# Editing an antibody against a Trichinellida transthyretin-like protein

The target is a transthyretin-like family protein from Trichinellida: MRFRVFILFTLTIIHTITPSEGRTRCVKAIGKLICKANATHAVDVEIELFDDDGFLNPDDQMGWTTSNDDGTFHVEGCGYDFLSDPDPYLKIWHACGGGSHRYYRTPIQMIFQPEVNDFGEIVLDQE

The starting antibody Fv, numbered sequentially along each chain: VH: EVQLVESGGGLVQPGGSLRLSCAASGFTFSLYIMHWVRQAPGKGLEWVAYINTSDGKTSYADSVKGRFTISADTSKNTAYLQMNSLRAEDTAVYYCARIQVSVPKIFDYWGQGTLVTVSS VL: DIQMTQSPSSLSASVGDRVTITCRASQSIDDRLAWYQQKPGKAPKLLIYSASTLESGVPSRFSGSRSGTDFTLTISSLQPEDFATYYCQQTSIRPFTFGQGTKVEIK

All structures and binding effects described here are computed predictions, not measurements.

## The light loops and the target's acidic patch

Trial 1 makes light S28T, S92N and R94D. Light Ser28 grazes target Ser100, Ser92's backbone hydrogen-bonds to target Trp93, and Arg94 forms salt bridges with target Asp44 and Glu46. Are these edits predicted to harm or help the complex?

Result: They harm it badly, so the starting antibody remains the working design. The variant cannot be placed reliably. An aspartate facing two acids probably repels them, though the other edits may contribute.

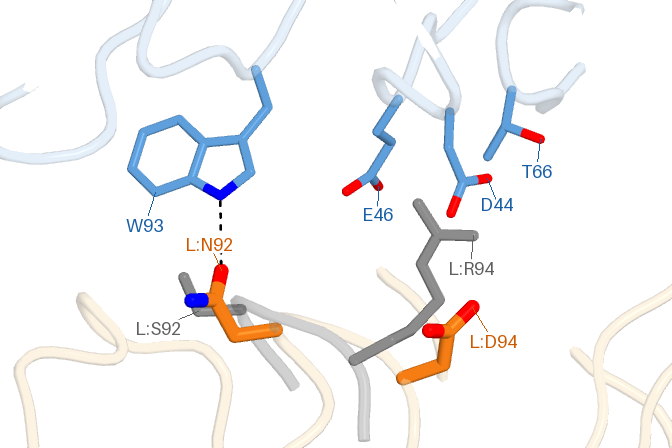
Light R94D and S92N near target Asp44, Glu46 and Trp93, with old side chains gray, new ones orange and target residues blue. Throughout, dashed lines are the polar contacts of just the one model drawn; the discussion ignores those that don't recur across predictions.

## Heavy and light loops across the target's strands

Trial 2 makes heavy N52Q, S102N and P104Y. Heavy Asn52 and Ser102 brush target Trp64 and Gln61 respectively, while Pro104 has no consistent partner. Which way does predicted binding move?

Result: Downward. The modelled arrangement is too uncertain to show why.

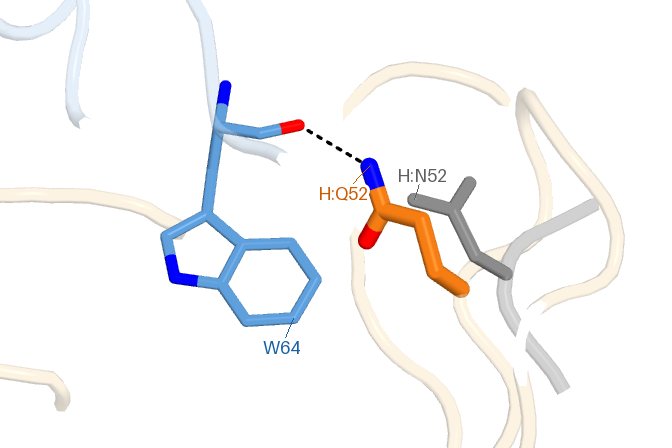
Heavy N52Q beside target Trp64.

Trial 3 pairs light D30G with R94M. Light Asp30 skims target Trp93, and Arg94 bridges to the acidic patch. Does the pair raise predicted binding?

Result: It doesn't; it lowers it sharply. No dependable structure emerges. Methionine cannot form salt bridges, a plausible cause, but glycine may also loosen its loop.

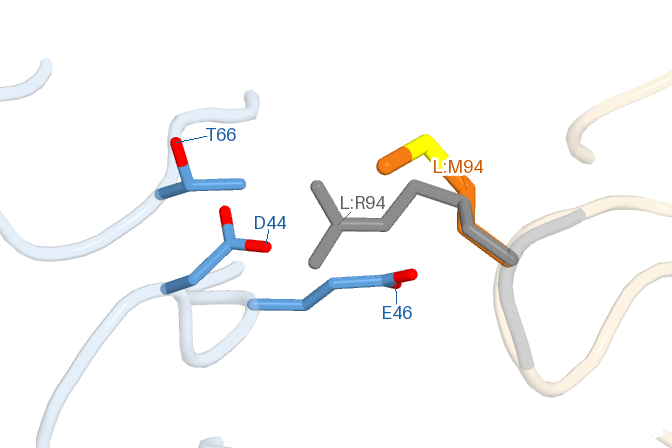
Light R94M, overlaid on the earlier pose, near target Asp44 and Glu46.

Trial 4 combines heavy K57Q and light I93Y. Heavy Lys57 hydrogen-bonds to target Asn68 and the Thr66 backbone; light Ile93 rests against target His101. Is this harmful or helpful to the modelled complex?

Result: Very harmful. With no trustworthy pose, glutamine's shorter reach and tyrosine's bulk both remain suspects.

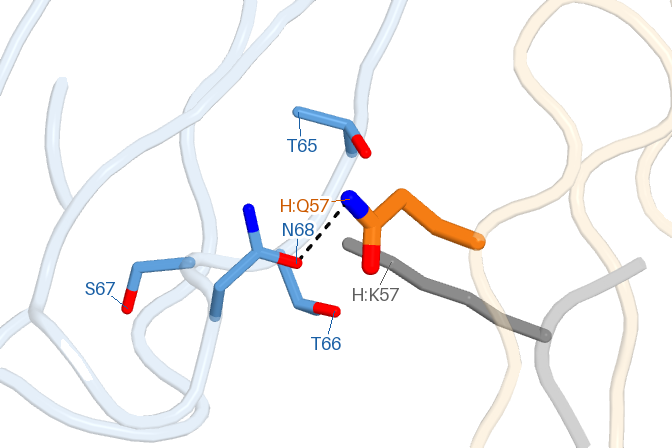
Heavy K57Q near target Thr66 and Asn68.

Trial 5 makes heavy V101L and light F96Y. Heavy Val101 lies against target Trp64 and bonds through its backbone to target Gln61; light Phe96 just reaches target Glu46. Where does computed binding go?

Result: Upward, and both edits enter the working design. Heavy Leu101 keeps valine's contacts and also leans on target Gln61, while light Tyr96 hydrogen-bonds to target Glu46. The longer side chain, the added hydroxyl or both could be responsible.

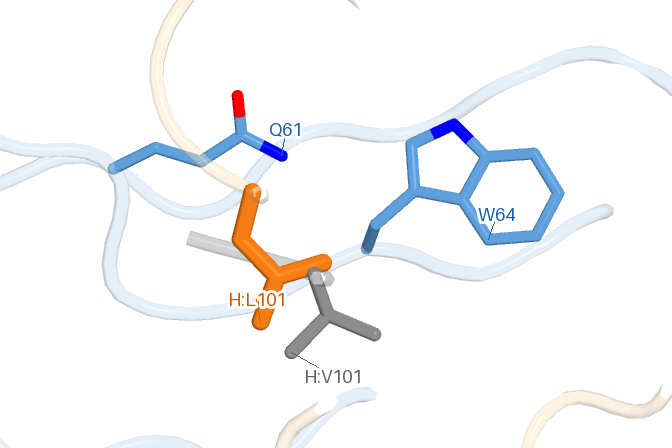
Heavy V101L with target Gln61 and Trp64.

## Around target Trp93 and Gln61

Trial 6 makes light S92P, replacing the serine whose backbone bonds to target Trp93. Is it expected to raise binding?

Result: No, it lowers it. Proline, which has no backbone NH to donate, sits against target Trp93 without that bond. The pose shifts, heavy Asn52 and Asp55 lose hydrogen bonds, and light Arg32 leaves target Trp93. These losses probably outweigh light Ile93's new contact with that ring.

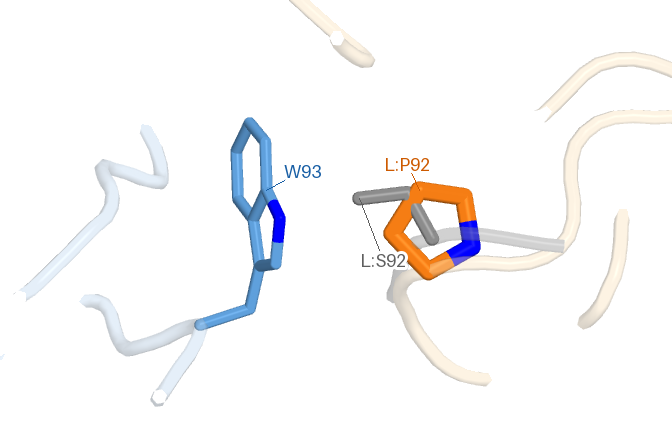
Light S92P beside target Trp93, with the old binder overlaid on the new pose.

Trial 7 combines light S92P, again at the serine bonded to target Trp93, with heavy P104V, at a proline lacking a steady partner. Is the pair predicted to harm or help?

Result: It harms. Heavy Val104 meets target Gln61, but light Pro92 only grazes target Glu46 and Glu48. Heavy Leu101 loses its backbone bond and light Arg32 its packing, which the valine apparently cannot repay.

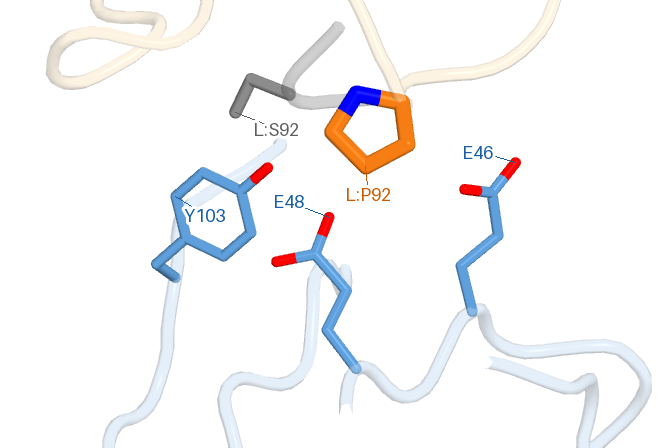
Light S92P near target Glu46 and Glu48, with the old binder overlaid on the new pose.

Trial 8 makes heavy V103G alongside heavy P104V and light S92P. Heavy Val103 makes only glancing contact with target Glu48, Gln61 and Tyr103. Which direction does predicted binding take?

Result: Upward, and all three edits are carried forward. In a shifted pose, heavy Gly103 bonds backbone to backbone with target Met62 and Gly63. Heavy Ile99 and Gln100 engage target Trp64, heavy Val104 brushes target Gln61, and light Pro92 rests on target Trp93, although heavy Asn52, Asp55 and Leu101 lose hydrogen bonds.

Only the glycine distinguishes this variant from trial 7, so it earns the credit in this setting. Having no side chain probably lets the loop lie close against the target's strand.

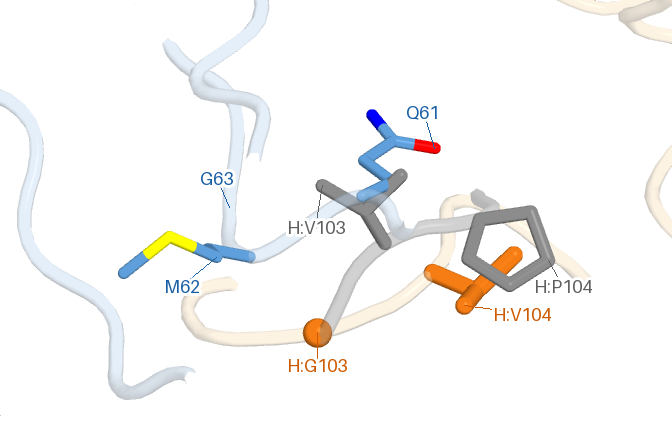
Heavy V103G and P104V near target Gln61, Met62 and Gly63, with the old binder overlaid on the new pose.

## The heavy loops at target Trp64 and Glu76

Trial 9 makes heavy I33T, at an isoleucine pressed against target Trp64. Does it raise modelled binding?

Result: It does, greatly, and joins the working design. Heavy Thr33 still touches the ring, and heavy Leu101 gains packing there. The smaller side chain may let its neighbors settle, though the contacts hardly explain so large a gain.

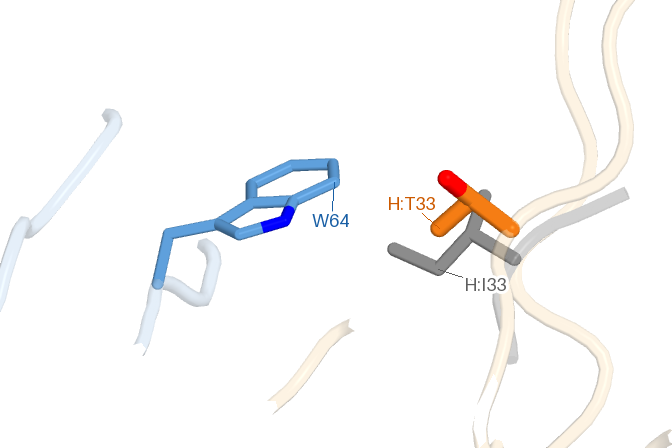
Heavy I33T beside target Trp64.

Trial 10 makes heavy S102I. The serine now hydrogen-bonds to the backbone of target Glu76. Is the edit harmful or helpful in the prediction?

Result: Neither; it is roughly neutral, and serine stays. Isoleucine lies against target Glu76, perhaps making up for the lost bond.

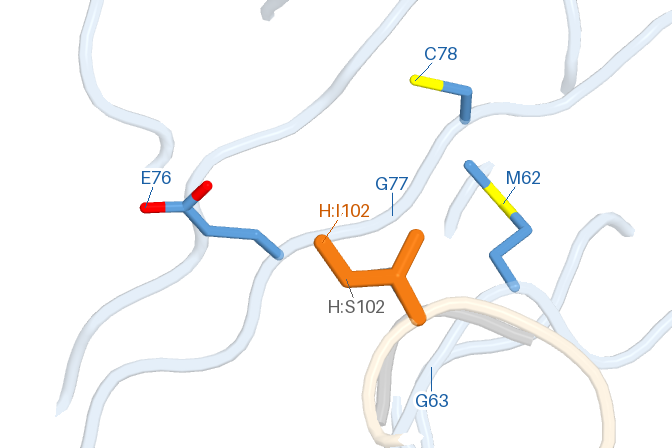
Heavy S102I near target Glu76 and Gly77.

Trial 11 tries heavy S102T at the same hydrogen-bonding serine. Which way does computed binding move?

Result: Nowhere much, so the working design is unchanged. Threonine also trades the bond for packing against target Glu76, suggesting that either interaction serves.

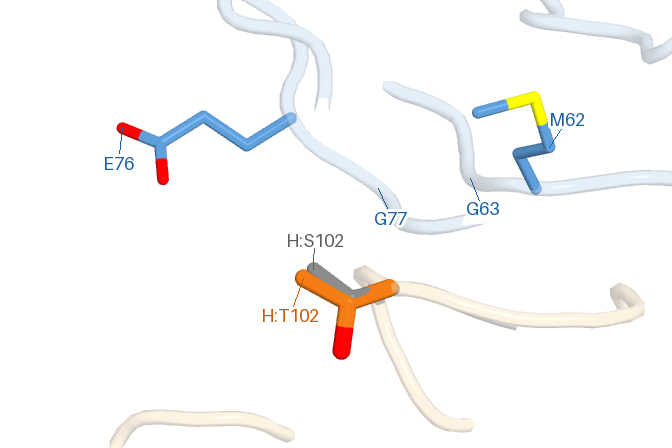
Heavy S102T near target Met62 and Glu76.

## Charged side chains and their neighbors

Trial 12 makes light I29F, I93L and R94K. Light Ile29 grazes target Trp93, Ile93 contacts target Trp93 and His101, and Arg94 bridges target Asp44 and Glu46. Do these edits raise predicted binding?

Result: They don't; it falls steeply. Light Phe29 has no stable partner, Leu93 loses target His101, and Lys94 keeps only the salt bridge to target Asp44. Arginine's broad charged tip probably spans both acids better, but the edits are not tested separately.

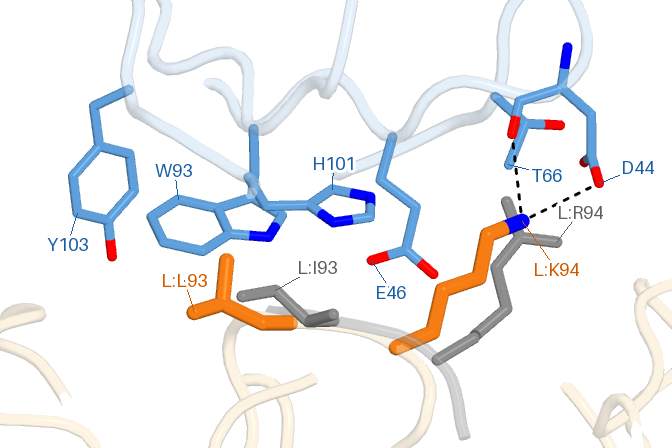
Light R94K and I93L with target Asp44, Glu46, Trp93 and His101.

Trial 13 makes heavy K57A and G103Q. Heavy Lys57 hydrogen-bonds to target Thr66 and Asn68, and heavy Gly103 to the backbone of target Met62. Do the edits harm or help the modelled complex?

Result: They harm it severely. Heavy Ala57 merely rests against target Asn68, heavy Gln103's backbone bonds to target Trp64 instead, and heavy Tyr50, Gln100 and Ser102 lose contacts. Lost reach and a crowded loop may both matter.

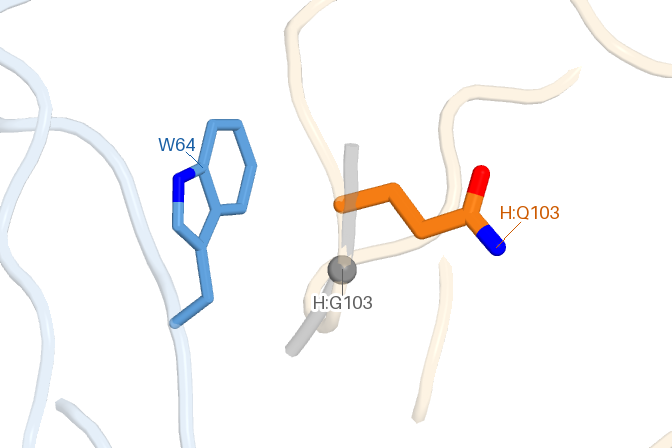
Heavy G103Q beside target Trp64, with the old binder overlaid on the new pose.

Trial 14 combines heavy T33I and K57N with light R32M. Heavy Thr33 touches target Trp64, and heavy Lys57 bonds to target Thr66 and Asn68. Light Arg32 contacts target Phe50 and Gln61, close to the like-charged target Lys91. Where does predicted binding go?

Result: Far downward. Light Met32 nestles against target Glu48, Phe50 and Trp93, and heavy Ile33 still meets target Trp64. However, heavy Leu101 loses its packing, and heavy Asn57 scarcely reaches target Thr66. Undoing trial 9 and shortening the lysine probably both cost something.

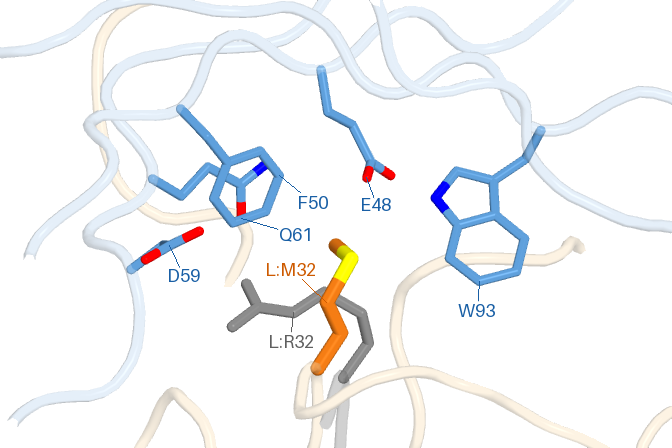
Light R32M among target Glu48, Phe50, Gln61 and Trp93.

## The target's two interface tryptophans

Trial 15 makes light P92V, where proline sits against target Trp93. Is it expected to raise binding?

Result: No; binding is about flat, and proline stays. Valine touches the same ring, so a compact nonpolar substitute seems sufficient.

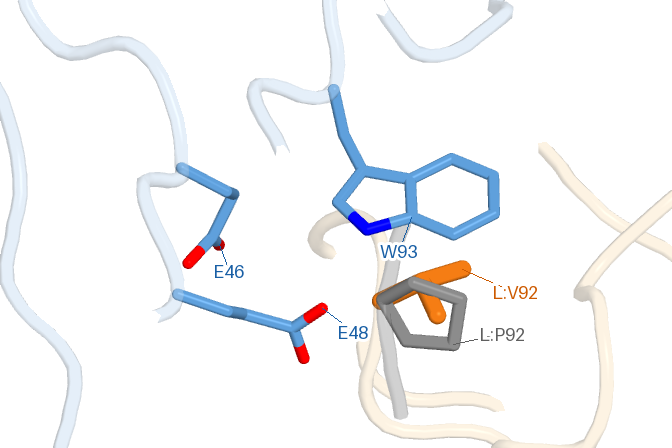
Light P92V beside target Trp93.

Trial 16 makes heavy I99R, replacing an isoleucine that leans on target Trp64. Is this predicted to be harmful or helpful?

Result: Very harmful. Arginine only skims target Glu48, Gln61 and Trp64, while heavy Gln100, Ser102 and Gly103 lose hydrogen bonds. A long, charged side chain in this nonpolar spot probably pries the loop away.

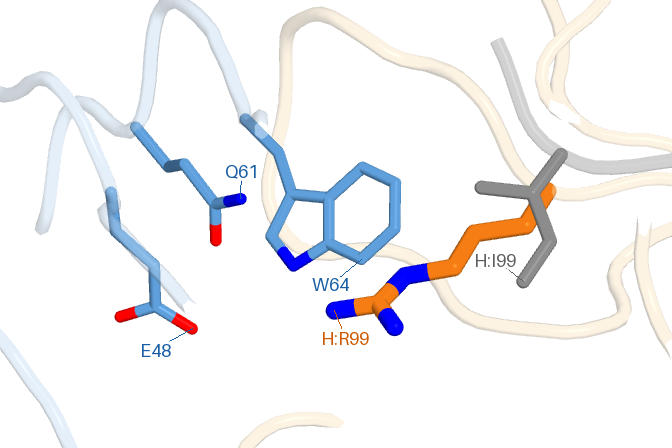
Heavy I99R near target Glu48, Gln61 and Trp64.

Trial 17 makes light I29L and P92Y. Light Ile29 brushes target Trp93, while Pro92 rests against it. Which direction does modelled binding move?

Result: Sharply downward. Light Leu29 finds no lasting contact. Light Tyr92 reaches target Trp93 and Tyr103, and new salt bridges form to target Glu48, but heavy Lys57 and light Gln27 and Asp30 lose contacts. The larger ring may disturb the fit, though the leucine could share the blame.

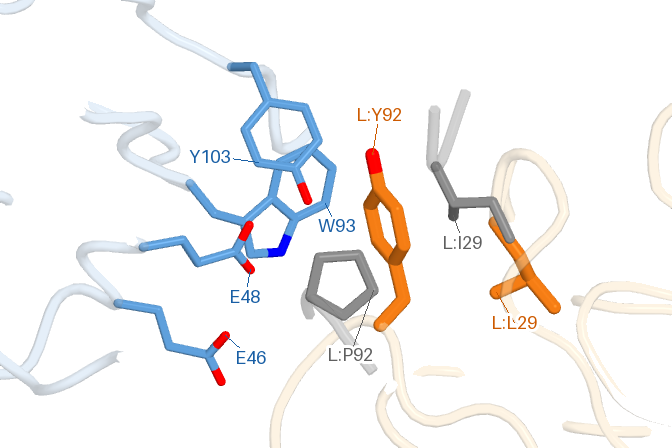
Light P92Y and I29L near target Glu48, Trp93 and Tyr103.

## The whole interface

The best design carries heavy I33T, V101L, V103G and P104V with light S92P and F96Y, and is predicted to bind far better than the start.

Its sequence: VH: EVQLVESGGGLVQPGGSLRLSCAASGFTFSLYTMHWVRQAPGKGLEWVAYINTSDGKTSYADSVKGRFTISADTSKNTAYLQMNSLRAEDTAVYYCARIQLSGVKIFDYWGQGTLVTVSS VL: DIQMTQSPSSLSASVGDRVTITCRASQSIDDRLAWYQQKPGKAPKLLIYSASTLESGVPSRFSGSRSGTDFTLTISSLQPEDFATYYCQQTPIRPYTFGQGTKVEIK

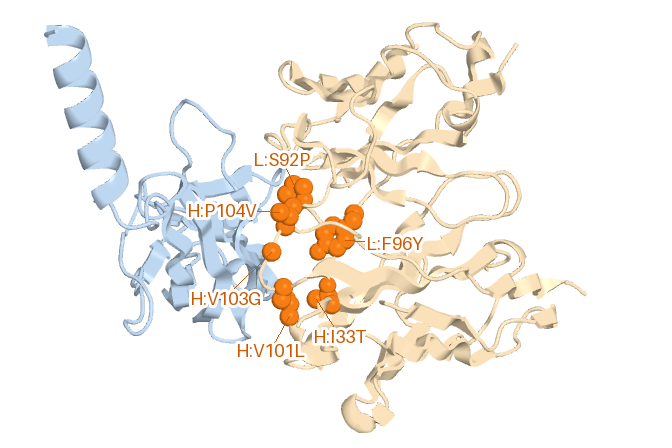
The final complex, with the target pale blue, the binder pale orange and changed side chains as orange spheres.

The predictions favor uncharged packing around target Trp64 from heavy Thr33, Tyr50, Ile99 and Leu101, with threonine much preferred to isoleucine at 33. Glycine at heavy 103 appears to allow backbone pairing with the target's strand, while heavy 102 accepts serine, threonine or isoleucine. Target Trp93 suits light Ile93 and a compact proline or valine at light 92, although proline appears in an improved design only alongside that glycine.

On the polar side, the favored design meets target Asp44 and Glu46 with light Arg94, supported at Glu46 by light Tyr96 and heavy Lys105. The long heavy Lys57 reaches target Thr66 and Asn68.

The predictions argue most directly against arginine at heavy 99. Less certainly, because the edits come in groups, they discourage replacing light Arg94 or heavy Lys57, or putting a bulky ring at light 92.